Q: The target is a DNA-binding domain protein from an unclassified Caudoviricetes virus, possibly just one domain of it: MFFIIHGAIVYLIETKRDLEMNIGKSISVACAMRTKTRGELAECLGVNKQTVSNWSQGHTSPKPFQMELIAAFFGMKTSEFIALGEDE

The starting binder is a nanobody, numbered sequentially along its chain: QVQLVETGGGSVQAGDSLTLSCAASERISGFDLLGWYRQVPGKEREPVAALLKEEGSSNYADSVEGRFTISRDNAKNTMYLRMSSLKPEDTAVYYCAALEGSSSSRSSFYWGQGTQVTVSS

The predicted pose of the binder on its target:
Amino acid sequence: MFFIIHGAIVYLIETKRDLEMNIGKSISVACAMRTKTRGELAECLGVNKQTVSNWSQGHTSPKPFQMELIAAFFGMKTSEFIALGEDE
Amino acid sequence: QVQLVETGGGSVQAGDSLTLSCAASERISGFDLLGWYRQVPGKEREPVAALLKEEGSSNYADSVEGRFTISRDNAKNTMYLRMSSLKPEDTAVYYCAALEGSSSSRSSFYWGQGTQVTVSS
């Protein structure tokens, strides 16, 4: 009899949500550090404000290429930008 | 103000190559991001290719990887997009863009006026 492991699926779902919330925090912190608005970020990336709002709220996450553009907008390396959301 | 002027757009057949140029009014070596974006009517402008100063690298959208190459000539204050193996879905207005960045103070994002690329099957 094979056991169905629900815990691994829940763990993967929770890990993805944590990453999305961390990136949302990175955007919020970087906006404050650099005195930039989410609207200015949206203009730079060629996306609408709702897309940036969704990222900031942790509903969705930028694609890797977009992550690099976001970091460049804030004048950071991508690793530095990601780390902003990991700090407490 | 930085001015960006695209040239090199036009109509070509699927499978052809085309090179876009973007001349800048200031030195491009100082920009944190130099890039190409494209827009199809009714859709948002999307990034295609970028040169990133801090990363020291070139990056591409998945849809163009292996077919497009971004480059620059700092002496001419010009960046390029070499497009090969063009497909009808590459039809769009292409914009060059530059992010003049101070990492700590002000950053300004500049757009060119766009150049049409049309790829017929």
């Amino acid at each position: 009899m094979f056991f169905i492991i629900h815990g691994a699926i829940v763990y993967l779902i929770e890990t993805k949500r944590d990453l999305e919330m961390n990136i949302g925090k990175s955007i919020s912190v970087a906006c404050a550090m650099r005195t930039k608005t989410r609207g200015e970020l949206a203009e730079c990336l060629g996306v609408n404000k709702q897309t940036v709002s969704n990222w900031s709220q942790g509903h969705t996450s930028p694609k890797p290429f977009q992550m690099e553009l976001i970091a460049a907008f804030f004048g950071m390396k991508t690793s530095e930008f990601i780390a902003l959301g990991e700090d407490e | 103000q930085v001015q960006l002027v695209e040239t090199g757009g036009g109509s070509v057949q699927a499978g052809d190559s085309l090179t876009l140029s973007c001349a800048a009014s200031e030195r491009i070596s100082g920009f944190d991001l130099l890039g190409w974006y494209r827009q199809v009517p009714g859709k948002e402008r999307e990034p295609v290719a970028a040169l990133l100063k801090e990363e020291g690298s070139s990056n591409y959208a998945d849809s163009v990887e292996g077919r497009f190459t971004i480059s620059r000539d700092n002496a001419k204050n010009t960046m390029y997009l070499r497009m090969s193996s063009l497909k009808p879905e590459d039809t769009a207005v292409y914009y060059c863009a530059a992010l003049e960045g101070s990492s700590s103070s002000r950053s300004s994002f500049y757009w060119g006026q766009g150049t049409q690329v049309t790829v017929s099957s």

How does it sit on the target?

A: Every structure and binding effect here is computed, not measured. The nanobody uses both framework and loops. Its Pro47, Ala50, Asn59 and Ala61 gather around target Phe65, while Tyr37 and Phe109 meet target Cys44. Binder Leu33 lies against target Leu69 and Ala72, Leu52 against Glu68, and Leu99 against Phe73. Hydrogen bonds run from binder Tyr37, Glu44, Glu55, Asn59 and Ser107 to target Cys44, Asn48, Thr78, Glu68 and Lys36, respectively.

Q: With that design as the reference, what do the binder mutations Ala50 to Gly, Leu52 to Glu and Ser107 to Asp do together?

A: The variant is predicted to bind worse, and has no reliable placement. In the reference, these positions meet target Phe65, Glu68 and Lys36. Glycine removes a methyl group and Glu52 could repel target Glu68, but no single mutation can be blamed.

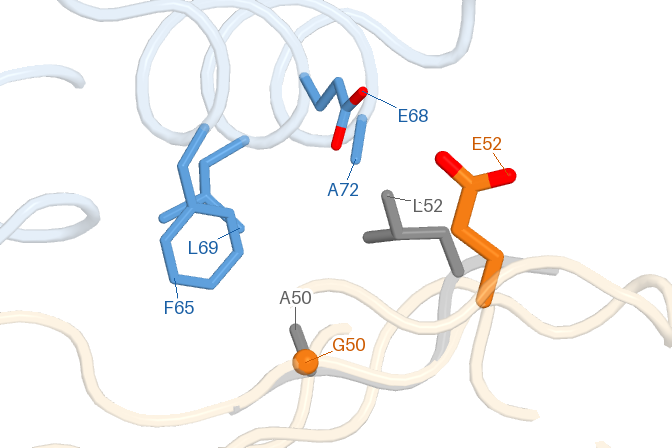
Leu52 to Glu and Ala50 to Gly, laid onto the earlier pose near target Phe65, Glu68, Leu69 and Ala72, with old side chains gray, new ones orange and target residues blue. In every panel, a dashed line is a polar contact in that particular model; the text counts only contacts that most of the models share.

Q: What about Leu52 to Tyr alone?

A: It is predicted to impair binding. This CDR2 leucine rests against target Glu68, where a larger aromatic ring may not fit. The variant's pose is too uncertain to confirm that.

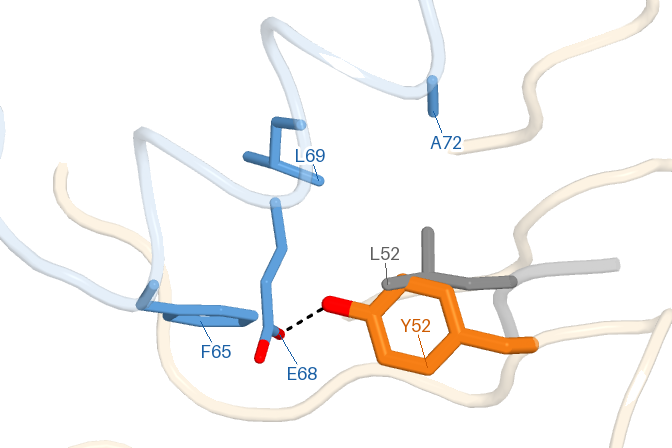
Leu52 to Tyr, with target Phe65, Glu68, Leu69 and Ala72.

Q: And Ser107 to Asn, in CDR3?

A: Predicted binding stays about the same. The serine hydrogen-bonds to target Lys36 through both backbone and side chain. Asparagine is also polar, but without a trustworthy pose its contacts are unknown.

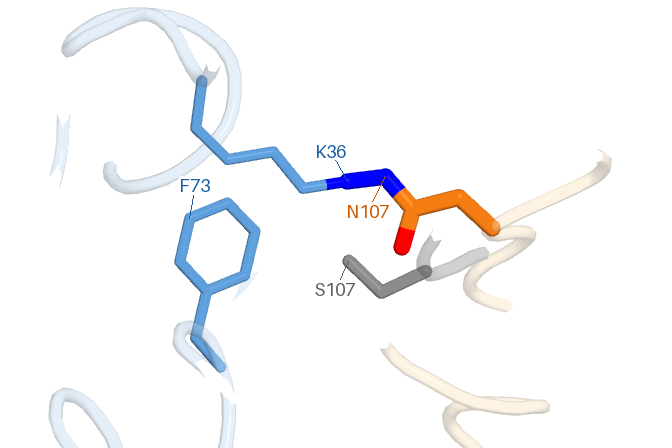
Ser107 to Asn, with target Lys36 and Phe73.

Q: How does Asn59 to Ile fare in CDR2?

A: The modelled interaction gets stronger, and this becomes the reference. Asparagine touches target Phe65 and Glu68 and hydrogen-bonds to the latter. Isoleucine gives up that bond but keeps both neighbours and reaches target Leu69, so added hydrophobic contact plausibly makes up for the loss. Elsewhere, binder Glu55 settles against target Lys77, while Ala50 leaves Phe65.

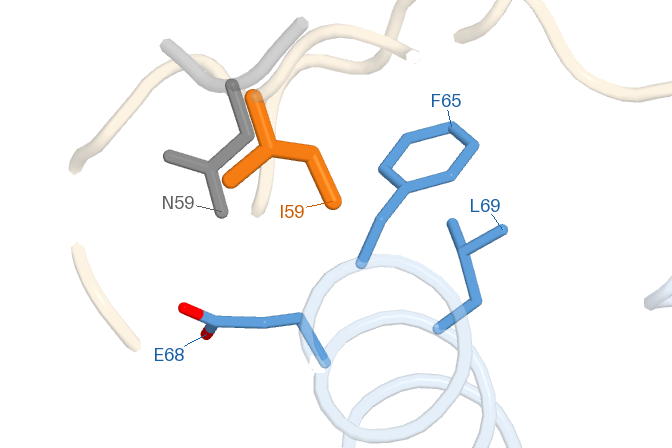
Asn59 to Ile, with target Phe65, Glu68 and Leu69.

Q: What does Ser107 to Asn do with Ile59 in place?

A: Here it is predicted to bind worse. The serine's hydrogen bond to target Lys36 goes, and asparagine only grazes Lys36, Ala72 and Phe73. Binder Ser102 and Ser104 also lose hydrogen bonds, to the target's Ala72 backbone and Lys36 respectively. The loop seems to shift, and the cost of this mutation appears to depend on the surrounding design.

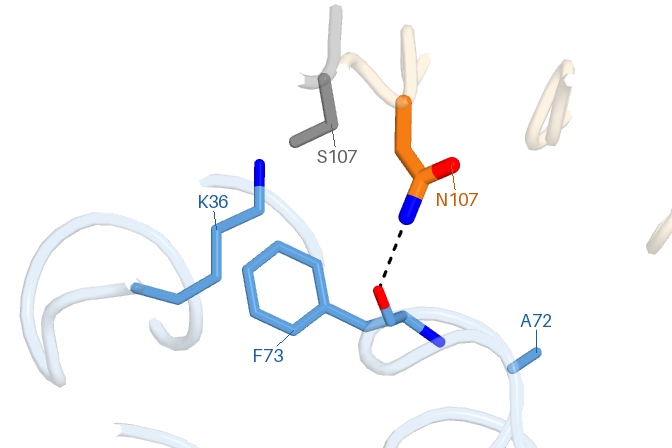
Ser107 to Asn, with target Lys36, Ala72 and Phe73.

Q: What happens with Glu54 to Ile?

A: It is predicted to improve binding and is carried forward. The CDR2 glutamate lies against target Met76 and Lys77, but also close to the like charge of target Glu80. Isoleucine keeps those loop contacts and adds Gly75. Relief from repulsion is a likely reason, along with a nonpolar side chain that suits the methionine.

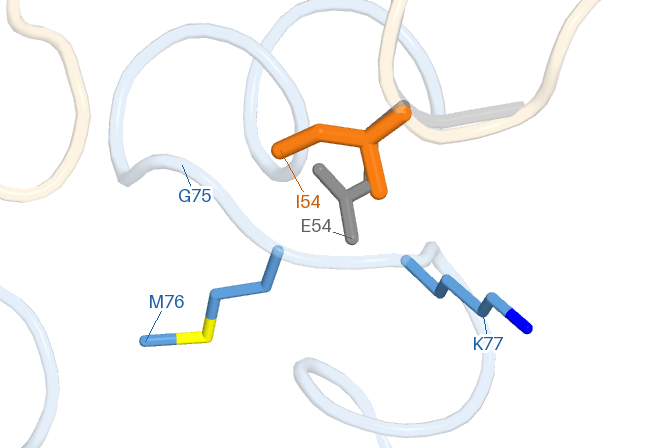
Glu54 to Ile, with target Gly75, Met76 and Lys77.

Q: The reference now has Ile54 and Ile59. What does Ile59 to Ser do?

A: The modelled interaction hardly changes, so Ile59 stays. Serine still touches target Phe65 and trades the packing against Glu68 and Leu69 for a hydrogen bond to Glu68. Binder Leu33 picks up target Leu69 and Ala50 regains Phe65, while Pro47 loses target Leu45 and Ser102 its bond to Ala72. The gains and losses appear to balance.

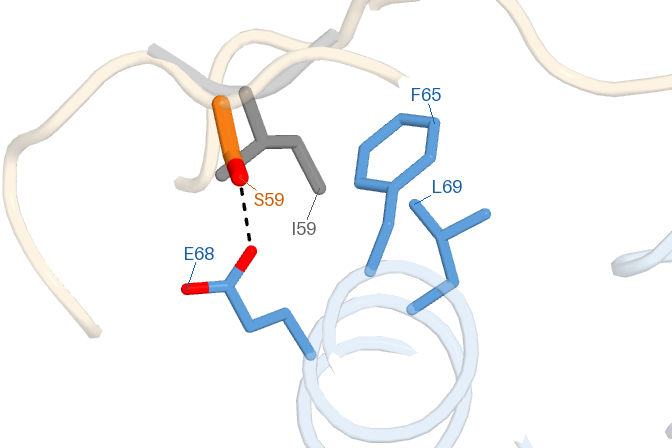
Ile59 to Ser, with target Phe65, Glu68 and Leu69.

Q: And Ile54 to Leu?

A: Predicted binding is essentially level, and the reference stands. Leucine keeps target Met76 and Lys77 but lets go of Gly75. Being uncharged and nonpolar seems to matter more here than where the side chain branches.

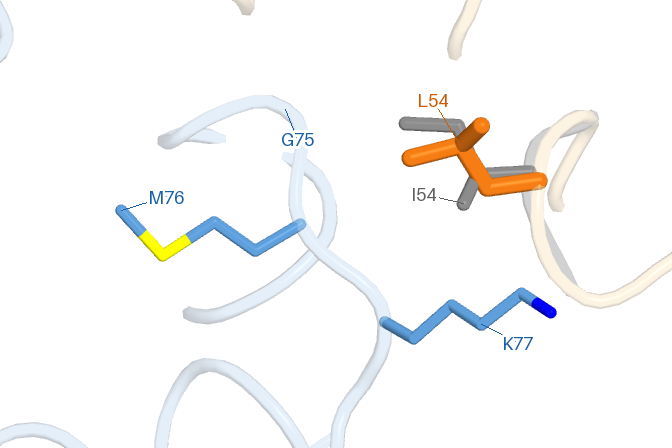
Ile54 to Leu, with target Gly75, Met76 and Lys77.

Q: What comes of Phe109 to Pro, in CDR3?

A: The modelled interaction gets weaker. Both residues touch target Cys44, but proline offers less surface and constrains the backbone, which may disturb the loop. Binder Ser102 loses its bond to target Ala72 and Pro47 loses Leu45, though Leu33 and Ser107 gain packing. Similar losses accompany the neutral Ile59 to Ser, so they cannot be the whole explanation.

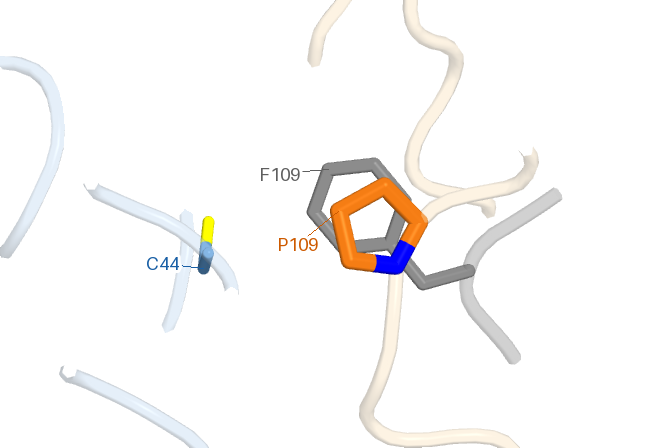
Phe109 to Pro, with target Cys44.

Q: How about Ser104 to Thr, in the same loop?

A: That variant is predicted to bind far worse. Serine only brushes target Arg34 and Lys36, and threonine only Lys36, so the local contacts explain little. Farther away, binder Pro47, Leu52 and Ile59 lose packing against target Leu45, Glu68 and Leu69, respectively, and binder Glu55 comes near the like charge of Glu68. Despite new contacts from binder Leu33 and Arg106, this suggests a less favorable seating of the whole nanobody.

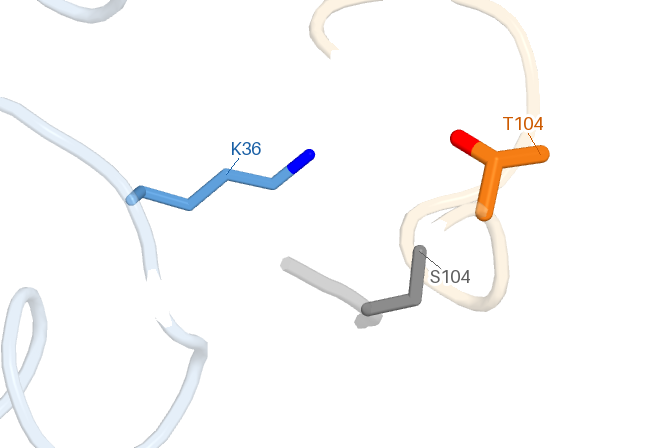
Ser104 to Thr near target Lys36, with the old binder laid onto the new pose.

Q: What if Glu55 to Ser, Gly101 to Phe and Ser102 to Thr come together?

A: They are predicted to impair binding severely. Binder Glu55 lies along target Lys77 and hydrogen-bonds to both the backbone and side chain of Thr78, whereas serine makes no lasting contact. Thr102 likewise loses the bonds that Ser102 makes to target Lys36 and Ala72. Phe101 reaches target Phe74 and Gly75, and binder Ser107 gains a backbone bond to Lys36. The lost bonds may outweigh these gains, but this round cannot separate the mutations.

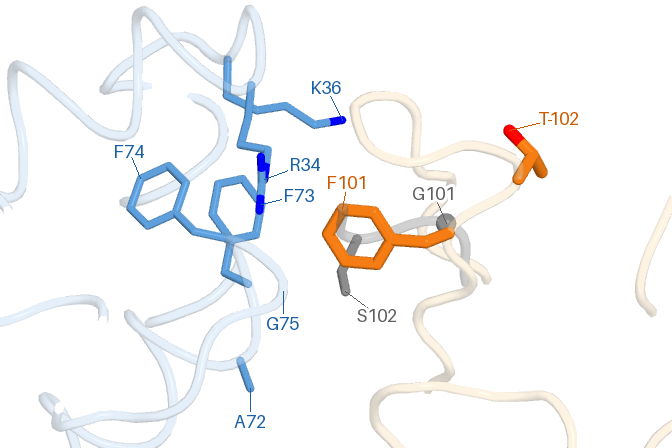
Gly101 to Phe and Ser102 to Thr, with target Arg34, Lys36, Ala72, Phe73, Phe74 and Gly75.

Q: What does Glu55 to Tyr do by itself?

A: The modelled interaction gets much weaker. Tyrosine keeps the contact with target Lys77 and the bond to the Thr78 backbone, but loses the bond to the Thr78 side chain. Binder Pro47, Leu52 and Ile54 also shed contacts, while Tyr37, Gly101 and Ser102 gain some. A carboxylate that can accept both bonds, with a lysine nearby, probably suits this site better than a bulky neutral ring.

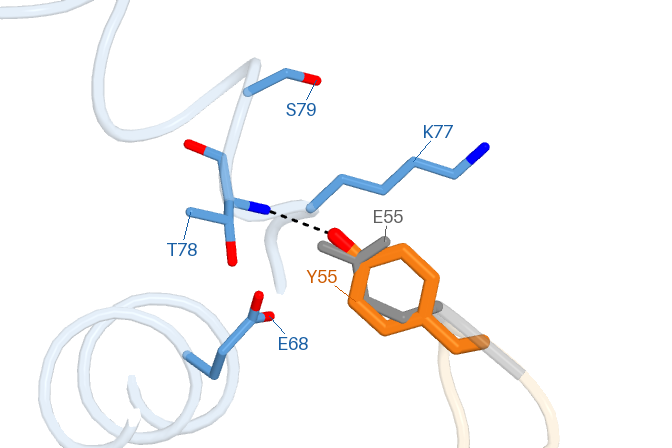
Glu55 to Tyr, with target Glu68, Lys77, Thr78 and Ser79.

Q: And the combination of Leu33 to Glu, Leu99 to Met and Phe109 to Asn?

A: Predicted binding is far worse, with no dependable pose. In the reference, Leu33 in CDR1 lightly touches target Leu69 and Ala72, Leu99 in CDR3 meets Phe73, and Phe109 meets Cys44. Placing charged and polar groups against this largely nonpolar surface is a plausible cause, though each mutation's share is unknown.

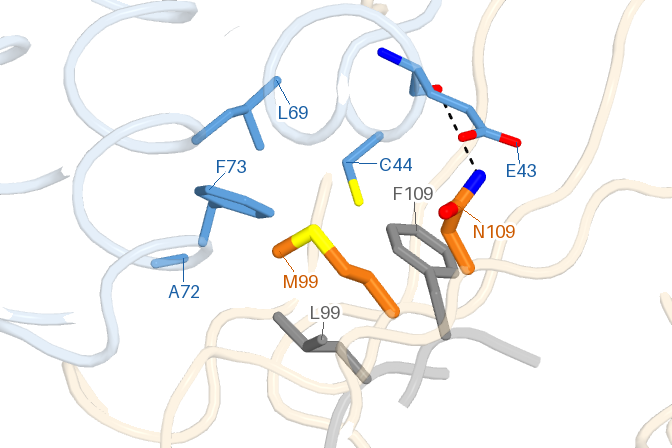
Leu99 to Met and Phe109 to Asn, with target Glu43, Cys44, Leu69, Ala72 and Phe73.

Q: What about Ile54 to Leu, Ile59 to Ser and Leu99 to Ile together?

A: This variant is predicted to bind better, and all three mutations enter the reference. Leu54 keeps only target Met76, and Ser59 touches Phe65 and hydrogen-bonds to Glu68. Position 99 switches from target Phe73 to Cys44. Binder Leu33 now rests against target Leu69 and Ala72, and Phe109 gains Glu43, while Ser102 loses its bond to Ala72. The first two mutations are each neutral alone, which points toward Ile99, but it is never tried alone and the gain may need the combination.

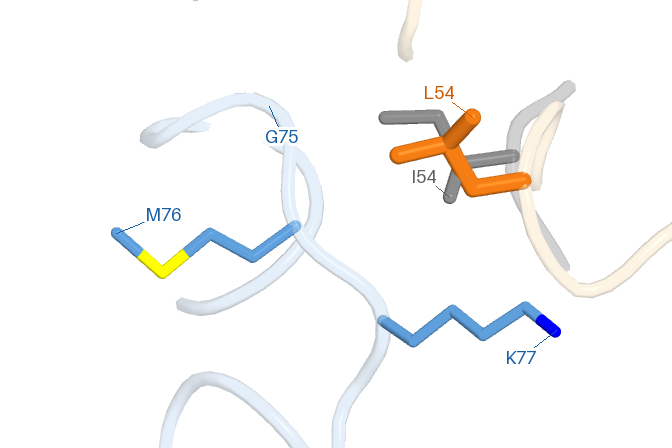
Ile54 to Leu, with target Gly75, Met76 and Lys77.

Q: From there, what does Ser59 to Arg do?

A: It is predicted to impair binding greatly. Arginine lies against target Phe65 and Glu68 and replaces serine's hydrogen bond with a salt bridge to Glu68. Binder Tyr37 and Glu44 gain contacts, but Pro47 loses target Leu45 and Phe109 loses Phe73. The long side chain may shift the nanobody at a cost the charge pair cannot repay.

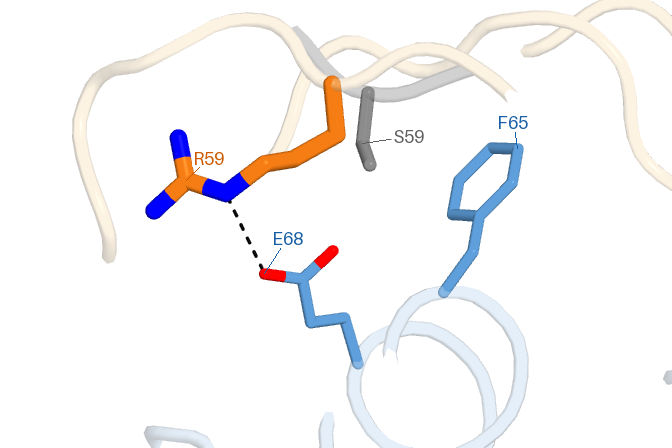
Ser59 to Arg, with target Phe65 and Glu68.

Q: And Ser59 to Gln?

A: The modelled interaction becomes far weaker. Glutamine touches target Phe65 and Glu68 without the hydrogen bond, and binder Glu55 ends up near the negative charge of Glu68. Isoleucine lacks that bond too and is tolerated in an earlier reference, so length, which glutamine shares with arginine, is the likelier problem.

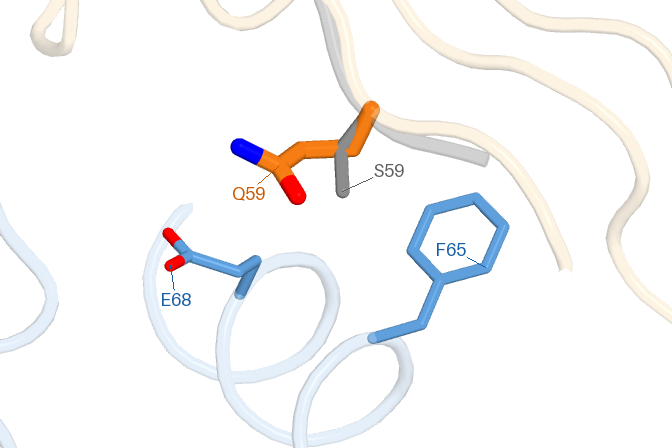
Ser59 to Gln, with target Phe65 and Glu68.

Q: How does Ser102 to Thr fare alone?

A: It makes no real difference to predicted binding and is not kept. In this reference serine merely skims target Gly75, and threonine adds only glancing contact with Arg34 and Lys36. There seems to be little here to gain or lose.

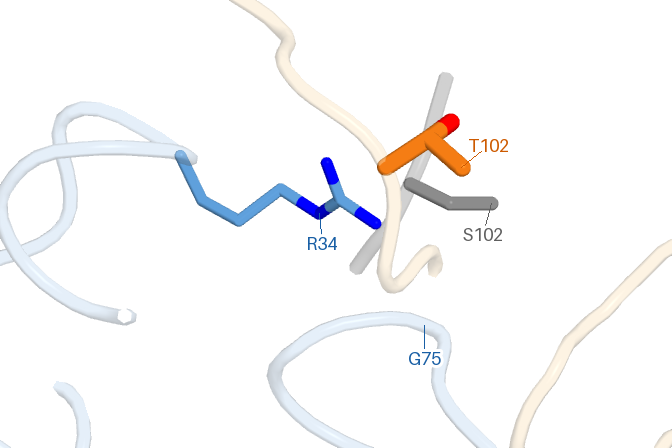
Ser102 to Thr, with target Arg34 and Gly75.

Q: What about Ser105 to Asn?

A: It is predicted to bind worse. Neither residue at this CDR3 position stays in touch with the target, so the contacts do not explain the result.

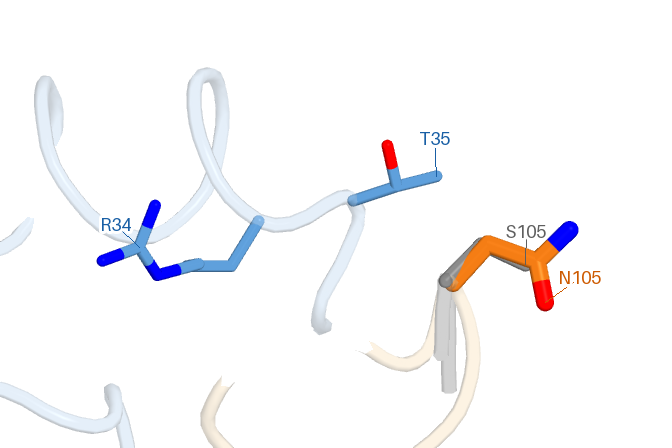
Ser105 to Asn, with target Arg34 and Thr35.

Q: Which design comes out best overall?

A: The one carrying Glu54 to Leu, Asn59 to Ser and Leu99 to Ile. It is predicted to bind far better than the start, and its interface is modelled with confidence.

Its sequence is: QVQLVETGGGSVQAGDSLTLSCAASERISGFDLLGWYRQVPGKEREPVAALLKLEGSSSYADSVEGRFTISRDNAKNTMYLRMSSLKPEDTAVYYCAAIEGSSSSRSSFYWGQGTQVTVSS

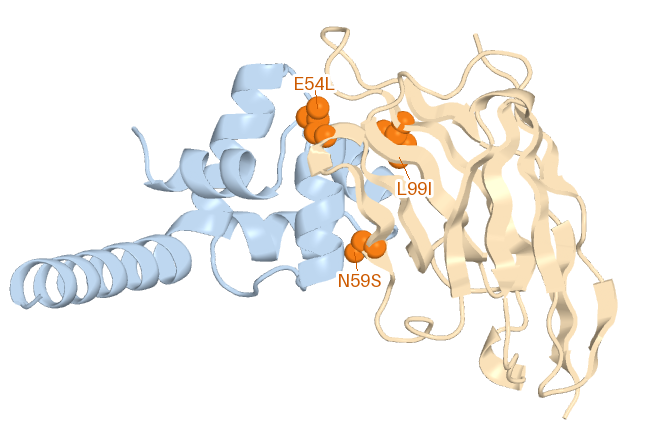
The whole final complex, with the target pale blue, the binder pale orange and the side chains that differ from the start as orange spheres.

Q: So what does this target want from a binder?

A: The predictions favor nonpolar cover for its helices. Binder Pro47 and Ala61 meet target Phe65, Leu33 covers Leu69 and Ala72, and Leu52 rests on Glu68. Tyr37, Ile99 and Phe109 surround target Cys44, with Phe109 also reaching Phe73. Hydrogen bonds from binder Tyr37 to the Cys44 backbone and from Trp111 to target Glu43 complete that side.

In CDR2, they favor leucine or isoleucine at 54 beside target Met76, glutamate at 55 to hold target Thr78, and a compact residue at 59, either serine to bond with target Glu68 or isoleucine to pack against Phe65 and Leu69.

They disfavor a negative charge at 54, long side chains at 59, tyrosine at 52 or 55, and proline at 109. Polar replacements at 33 and 109 are suspect, though seen only in combination. The CDR3 serines at 104, 105 and 107 are best kept, since even modest changes there can weaken predicted binding.